A glutamate on the surface of PTS lactose transporter subunit IIB, from Eubacteriales, made an unusual landmark: the starting antibody Fv cradled it with the backbone of a heavy-chain loop. Nearby on this target lay a glycine-rich loop, a strand and a helix with exposed hydrophobic side chains. All structures and binding outcomes here were computed, and none was measured in a laboratory.

Target sequence: MKTIMTVCGTGLGSSFVVEMNIRGLLGKWGLSDQYQTIHGAVYEVNENDADYFVVAKDLEDIMRGFPNLVILNSIIDEEELEEKLYKALNGE

Starting Fv: VH: QITLKESGPTLVKPTQTLTLTCTFSGFSVSTPGMRASWIRQPPGKALEWLASIGYRDYKINNPSLKSRLTVTKDTSKNQVVLTMTNMDPVDTATYYCARIFGSGDSGNGFDIWGQGTLVTVSS VL: DIQMTQSPSSLSTSVGDRVTITCRASQDILIVLAWYQQKPGKAPKLLIYAGKFLASGVASRFSGSGSGTDFTFTISSLQPEDVATYFCQQSFDYPITFGQGTKLEIK

Predicted structure:
């Protein structure tokens, strides 16, 4: 079981919305049993909290070095999320 | 089974400091993504969120109560503690602890609540 | 601060009736809204999260809809055990805020 963590400034609104969209994609891909999701605040999370991290562009510098970091230009762009997350989960 | 239980005094005099403890059973307060919160409800009135503390001690207090609130976590006892200074009769309420844990089934909702404890502030 | 305004403040209706309660946020909260049931002397119970999803173990007669600022909670067929106060709550941003509640009674 691998963990995908979404992160935003407060760990509320936007990271939760991205997390829910990720749950939808995992369901679409038949991967719900292989991945769990959580969300958190940028000033609380740690590299060991998850296998994949998904953040908006404004957190890129703060989150530098986190494992399997996925950076989104827009948290509401579901096509961007689908493309980038698919590549990350199948990365190499 | 996950349970939360509030404990502490039920009667406090004006100006005194209230300390309430929330004990978690069946779930660690250090679980990544977990946030514990204190919420109060004056008799017959709406719920008011007081403070939250995350699994790695990220703390947020309600700005309307600012410096009156301290929330802490004792991982060894699996507890979250609220301290509220300078109590006044208007602070008479039922005090709840609750958690948010968004692992699939409850989103950003408070899915587990304690029973609550009524705290009366009176001389 | 995000204010949550519920309507109506109270409602009295008959067993079997459809019940609708609305909640309006003072600003866009996307889908980050929850609905709770609270019976006298008890803690709130989570019914609906993310505007529309049923919490585990919640009866299918409860439903929610909406996004942005306007949200609706529905009981499709009122049962005697549904007598309670119902609250909406946003957790899109701090401070976390609740609606003032809707008291639901049976005639």
């Amino acid at each position: 079981m691998k963990t995908i963590m979404t992160v935003c400034g407060t760990g509320l609104g936007s990271s939760f919305v991205v997390e829910m969209n990720i749950r939808g994609l995992l369901g679409k891909w038949g991967l719900s049993d292989q991945y769990q999701t959580i969300h958190g605040a940028v000033y609380e999370v740690n590299e060991n909290d998850a296998d994949y991290f998904v953040v908006a562009k404004d957190l890129e510098d703060i989150m530098r070095g986190f494992p399997n970091l996925v950076i989104l230009n827009s948290i509401i762009d579901e096509e961007e999320l689908e493309e980038k997350l698919y590549k990350a989960l199948n990365g190499e | 089974q996950i349970t939360l239980k509030e404990s502490g005094p039920t009667l406090v005099k004006p100006t005194q400091t209230l300390t309430l403890t929330c004990t978690f059973s069946g779930f660690s307060v250090s679980t990544p993504g977990m946030r514990a919160s204190w919420i109060r409800q004056p008799p017959g009135k709406a719920l008011e969120w007081l403070a939250s503390i995350g699994y790695r001690d990220y703390k947020i207090n309600n700005p309307s109560l600012k410096s009156r609130l301290t929330v802490t976590k004792d991982t060894s006892k699996n507890q979250v503690v609220l301290t509220m200074t300078n109590m006044d009769p208007v602070d008479t309420a039922t005090y709840y602890c609750a958690r948010i844990f968004g692992s699939g089934d409850s989103g950003n909702g408070f899915d587990i609540w304690g029973q609550g404890t009524l705290v009366t502030v009176s001389s | 601060d995000i204010q949550m305004t519920q309507s109506p403040s109270s409602l009295s209706t008959s067993v079997g009736d459809r019940v609708t309660i609305t909640c309006r946020a003072s600003q866009d909260i996307l889908i980050v809204l929850a609905w709770y049931q609270q019976k006298p002397g008890k803690a709130p119970k989570l019914l609906i999260y993310a505007g529309k999803f049923l919490a585990s173990g919640v009866a299918s007669r409860f439903s929610g809809s909406g996004s942005g600022t306007d949200f609706t909670f529905t009981i499709s067929s009122l049962q005697p055990e549904d007598v309670a106060t119902y609250f909406c709550q946003q957790s899109f941003d701090y401070p976390i805020t609740f609606g003032q509640g809707t008291k639901l009674e049976i005639k």

Numbering runs sequentially along each chain, without an antibody scheme. At the start, heavy-chain residues 55 to 58 in CDR-H2 surrounded that glutamate, target E44, and heavy-chain R56 formed a salt bridge with target D49. The light chain covered the target loop around L12 and the helix bearing F16, V17 and M20. A script built each mutant from the incumbent, the best design so far.

## Mutant 1: G54Y and V32I

Heavy-chain G54Y with light-chain V32I gave a far poorer predicted binder than the starting design. The tyrosine lay against target A41 and E44 and hydrogen-bonded to the T10 backbone, while the isoleucine kept valine's contact with target F16. However, heavy-chain D57 lost its backbone bond to target E44, and light-chain L30 left target V17. The added bulk may have displaced these neighbours, though neither replacement can be blamed alone.

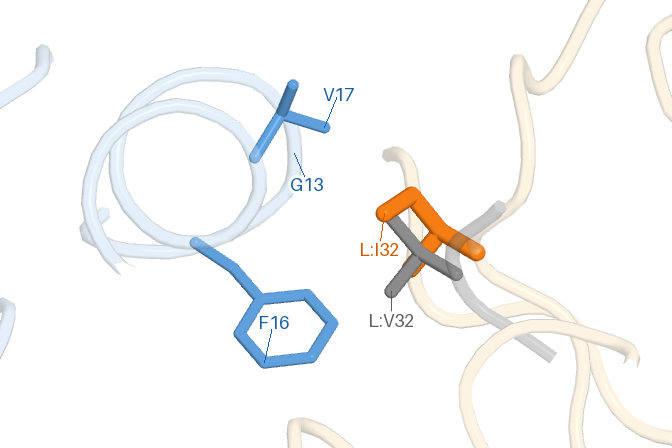
Light-chain V32I beside target G13, F16 and V17, with the old side chain gray, the new one orange and the target's residues blue. Here and below, any dashes link polar atoms that lie close in one sampled model; the description keeps to bonds found in a majority of the models.

## Mutant 2: I96Y

Light-chain I96Y on its own was a poorer predicted binder. Isoleucine had only grazed target L12, whereas tyrosine hydrogen-bonded to the G11 backbone. Other contacts appeared too, but heavy-chain Y55, R56 and D57 lost their backbone bonds to target E44, which probably outweighed the gains.

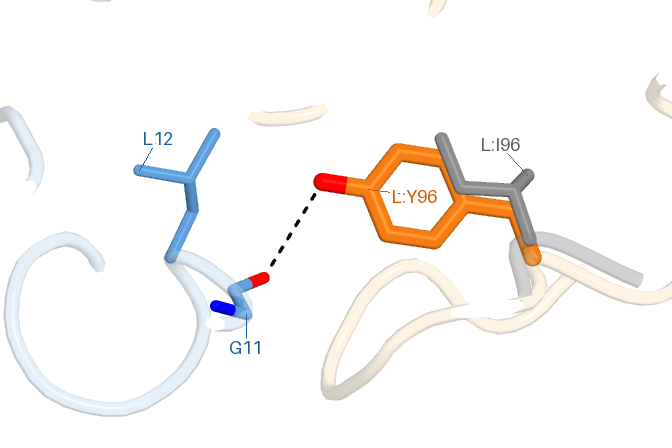
Light-chain I96Y near target G11 and L12.

## Mutant 3: Y49G

With light-chain Y49G, predicted binding was essentially unchanged, and the starting design stayed. This framework tyrosine had merely brushed target M20, so there was apparently little to lose when glycine made no lasting contact.

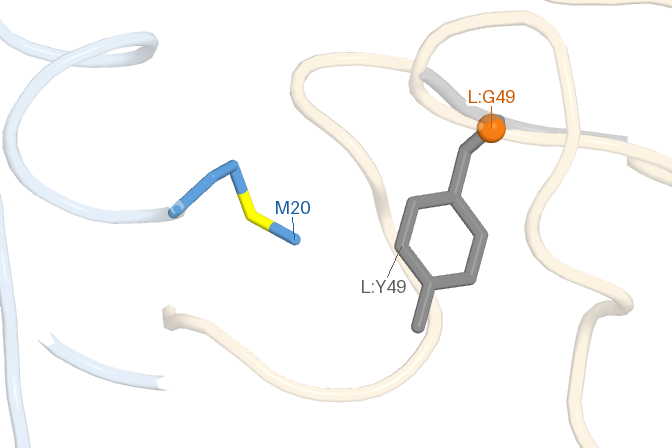
Light-chain Y49G next to target M20.

## Mutant 4: Y58L

Heavy-chain Y58L was neither a better nor a poorer predicted binder and was set aside. Leucine gave up target A41, and light-chain F53 slipped off target M20. The packing and backbone bond to target E44 survived, suggesting that this hold did not need an aromatic ring.

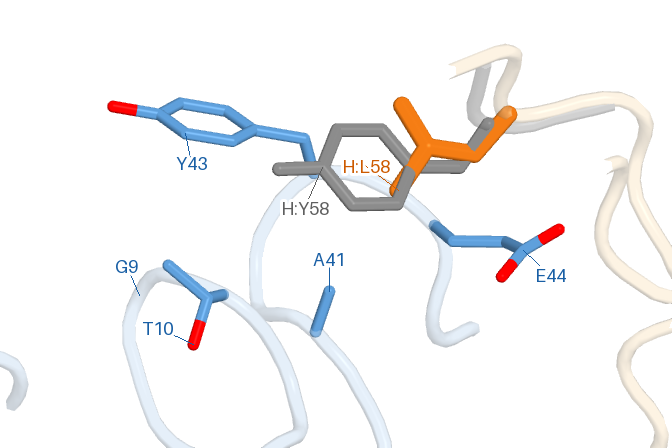
Heavy-chain Y58L among target A41, Y43 and E44.

## Mutant 5: R35Q/Y55H/N108W and S91N

Combining heavy-chain R35Q/Y55H/N108W with light-chain S91N produced a much poorer predicted binder. Glutamine preserved the bond to the target G11 backbone, and the new asparagine engaged target G13 and F16. Tryptophan spread across target F16, E19 and M20 but sacrificed the hydrogen bond to H39, while the histidine lost tyrosine's hold on target D49. Those polar contacts may have been worth more than the extra packing.

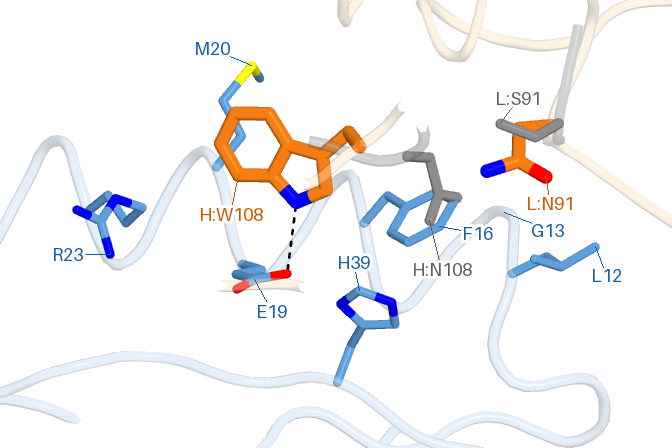
Heavy-chain N108W and light-chain S91N with target G13, F16, E19, M20 and H39.

## Mutant 6: Y55F/R56K/F101L and F92G

Heavy-chain Y55F/R56K/F101L plus light-chain F92G made a poorer predicted binder. Lysine retained the salt bridge to target D49, but phenylalanine had no hydroxyl to offer that aspartate, and the CDR-H2 backbone let go of target E44. The leucine made no stable contact, and glycine kept only the backbone bond to target G13. A loosened CDR-H2 was one plausible cause.

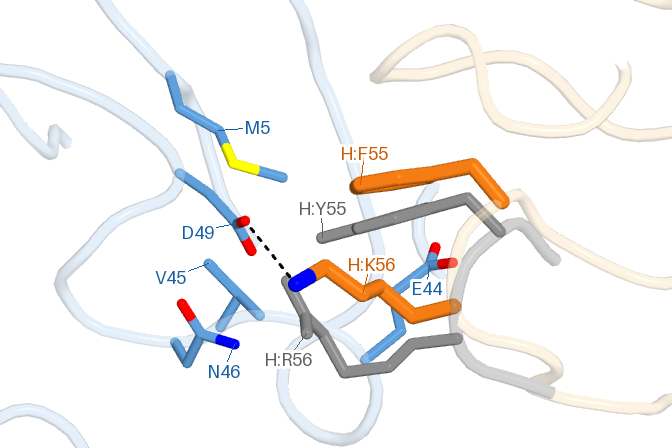
Heavy-chain Y55F/R56K facing target E44, N46 and D49.

## Mutant 7: R56Y/D57K/Y58H and Y94L

Heavy-chain R56Y/D57K/Y58H with light-chain Y94L was a far poorer predicted binder. Leucine preserved the packing against target T10 and L12, and histidine still held target E44. The new tyrosine, though, exchanged the salt bridge to target D49 for a hydrogen bond, heavy-chain Y55 lost its own bond there, and the lysine scarcely reached target E44. Taking arginine away from this acidic patch may have contributed.

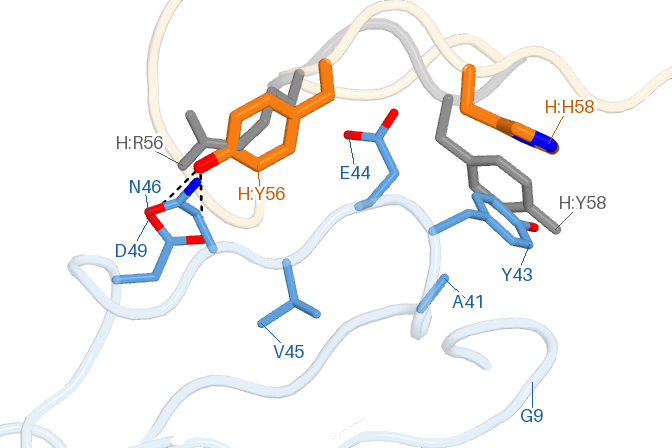
Heavy-chain R56Y/Y58H around target Y43, E44, N46 and D49.

## Mutant 8: Y55F and S91G

Pairing heavy-chain Y55F with light-chain S91G yielded a poorer predicted binder. Glycine, like serine, hardly met target L12 and G13. Phenylalanine still rested on target E44 and D49 but could not hydrogen-bond to the latter, and the CDR-H2 backbone bonds to E44 disappeared. The resemblance to mutant 6 suggested that the tyrosine hydroxyl helped position the loop.

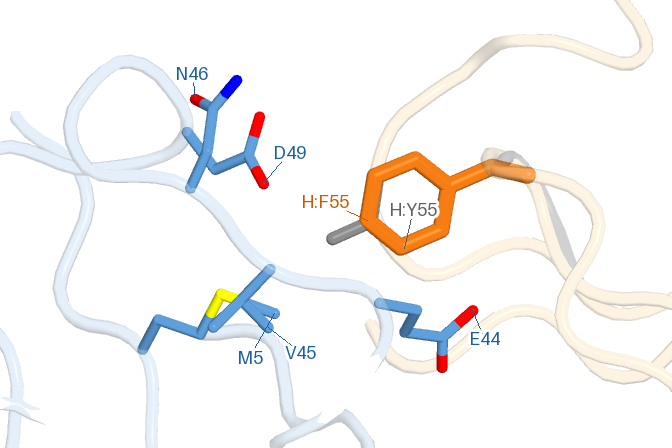
Heavy-chain Y55F beside target M5, E44 and D49.

## Mutant 9: Y49W

Light-chain Y49W left predicted binding about level and was not kept. Tryptophan settled against target F16 and M20, where tyrosine had made only glancing contact with M20. Since glycine had also been neutral, this position seemed indifferent to size.

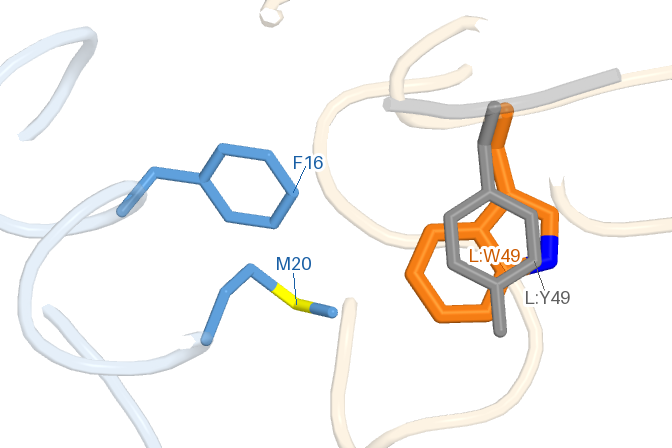
Light-chain Y49W with target F16 and M20.

## Mutant 10: D57R/N108F and F92M/Y94F

Heavy-chain D57R/N108F and light-chain F92M/Y94F together gave a poorer predicted binder. The replacements mostly reproduced the old contacts, but heavy-chain F108 lay on target F16 without asparagine's hydrogen bond to H39. Heavy-chain R56 also lost its bond to the target E44 backbone. New contacts elsewhere apparently did not compensate.

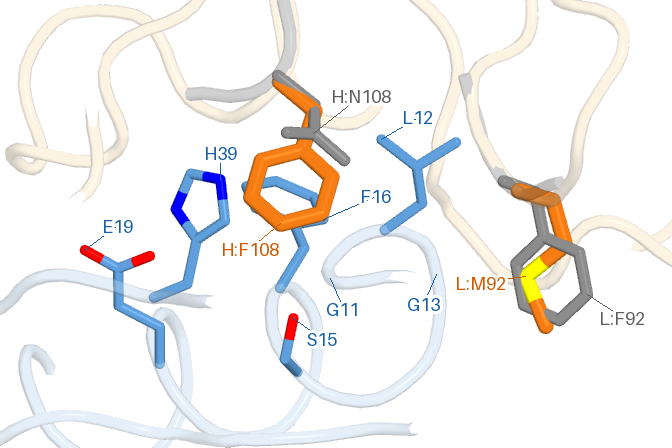
Heavy-chain N108F and light-chain F92M near target G13, F16 and H39.

## Mutant 11: R35Q/G54S/G107D/N108D

Heavy-chain R35Q/G54S/G107D/N108D was a much poorer predicted binder. The Fv could not be placed reliably, so the fate of its contacts with target G11, F16 and H39 was unknown. Removing an arginine and adding aspartates may have caused repulsion at a site containing target E19 and E44.

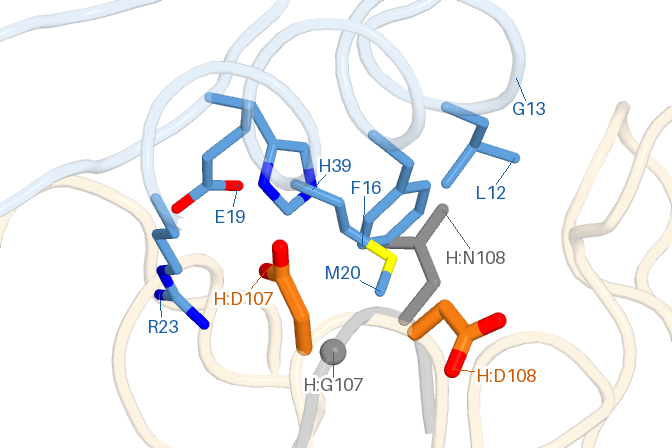
Heavy-chain G107D/N108D with target F16, E19, R23 and H39.

## Mutant 12: N108S and V32Y

From heavy-chain N108S and light-chain V32Y came a far poorer predicted binder. Tyrosine covered target G13, F16 and V17 and bonded to the G13 backbone, but light-chain L30 lost V17, as in mutant 1. The shorter serine gave up both the packing on target F16 and the bond to H39. Crowding at one position, a gap at the other, or both could have been responsible.

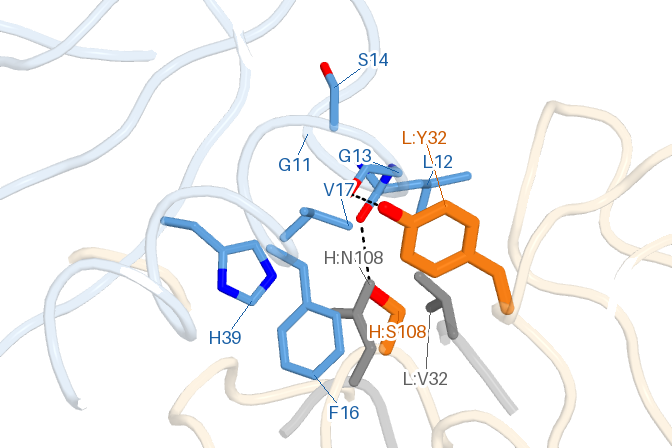
Light-chain V32Y and heavy-chain N108S beside target G13, F16, V17 and H39.

## Mutant 13: P32L

Heavy-chain P32L was a better predicted binder and became the incumbent. Proline in CDR-H1 had touched only target D49, while leucine also reached target M5 and I38. As the sole replacement it earned the credit, probably because its longer side chain covered these hydrophobic strand residues.

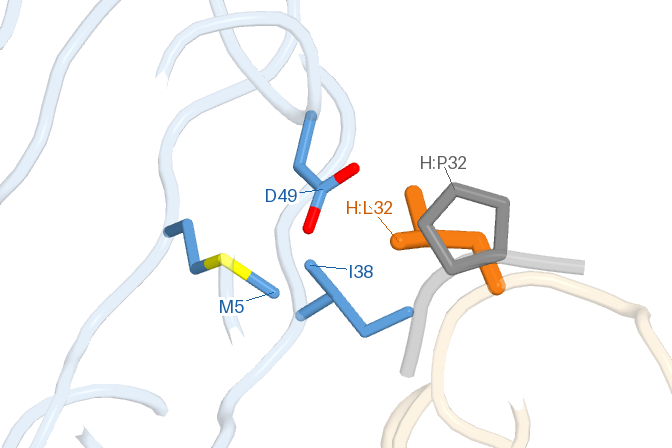
Heavy-chain P32L with target M5, I38 and D49.

## Mutant 14: G107N and Y49W

Adding heavy-chain G107N and light-chain Y49W to the new incumbent made no real difference to predicted binding, and neither was retained. Asparagine, like glycine, only skimmed target F16. Tryptophan again met target F16 and M20 without evident benefit.

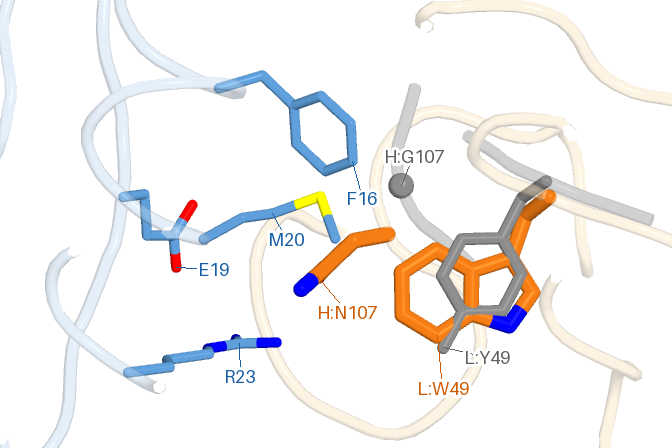
Light-chain Y49W and heavy-chain G107N along target F16, E19, M20 and R23.

## Mutant 15: I60N/G102L

Heavy-chain I60N/G102L made a better predicted binder, and both replacements were carried forward. In CDR-H3, leucine kept glycine's backbone pairing with target H39 and added packing and further hydrogen bonding there. Heavy-chain R35 shifted its hydrogen bond from the target G11 backbone to that of T10 and gained a salt bridge with E44. Heavy-chain position 60 had no persistent contact before or after, so leucine was the likelier contributor, although an indirect effect remained possible.

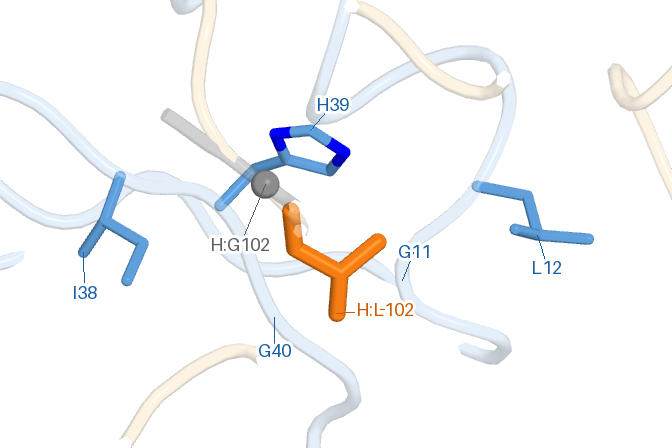
Heavy-chain G102L near target L12, I38 and H39.

## Mutant 16: I100M/G107S and F92W/I96Y

With heavy-chain I100M/G107S and light-chain F92W/I96Y, the design was a better predicted binder and took over as incumbent. Methionine and serine only grazed target L12 and F16, respectively. Tryptophan kept phenylalanine's contacts with target G13 and extended to S14, while tyrosine bonded to the target G11 backbone.

That same tyrosine had hurt in mutant 2, but this time CDR-H2 held on to target E44, and heavy-chain D57 regained a backbone bond to it. The altered surroundings may have accommodated the tyrosine, or the other replacements may have offset its cost.

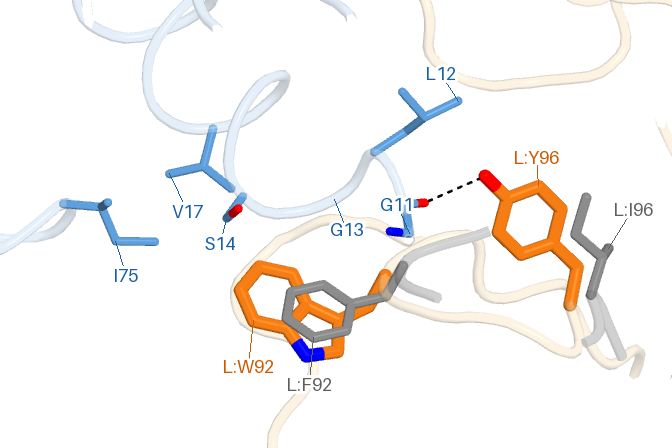
Light-chain F92W/I96Y beside target G11, L12, G13 and S14.

## What the predictions favor

Mutant 16 was the best design overall and a far better predicted binder than the start, with a confidently modelled interface. It carried heavy-chain P32L/I60N/I100M/G102L/G107S and light-chain F92W/I96Y.

Final Fv: VH: QITLKESGPTLVKPTQTLTLTCTFSGFSVSTLGMRASWIRQPPGKALEWLASIGYRDYKNNNPSLKSRLTVTKDTSKNQVVLTMTNMDPVDTATYYCARMFLSGDSSNGFDIWGQGTLVTVSS VL: DIQMTQSPSSLSTSVGDRVTITCRASQDILIVLAWYQQKPGKAPKLLIYAGKFLASGVASRFSGSGSGTDFTFTISSLQPEDVATYFCQQSWDYPYTFGQGTKLEIK

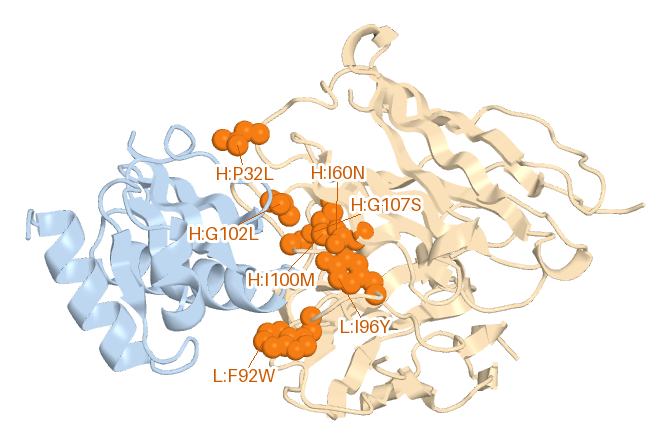
The whole final complex, with the target pale blue, the binder pale orange and side chains that differ from the start as orange spheres.

At the target's acidic patch, the predictions favored a CDR-H2 backbone wrapped around E44, with tyrosine at heavy-chain 55 and arginines at heavy-chain 35 and 56 pairing with target E44 and D49. Along the strands, they favored leucine at heavy-chain 32, the only gain traced to a single replacement, and probably leucine at heavy-chain 102 against target H39. Aromatics at light-chain 92, 94 and 96 lined target T10 to S14, although tyrosine at 96 was unfavorable when added alone.

Heavy-chain N108 appeared well suited to touching target F16 while bonding to H39. Every mutant that replaced it was a poorer predicted binder, as was every one that enlarged heavy-chain G54 or light-chain V32, though all carried other replacements too. Extra packing from light-chain 49 brought nothing. Overall, the predictions favored adding hydrophobic contact along the target's strands while avoiding extra negative charge, bulk in snug positions and anything that pulled CDR-H2 off target E44.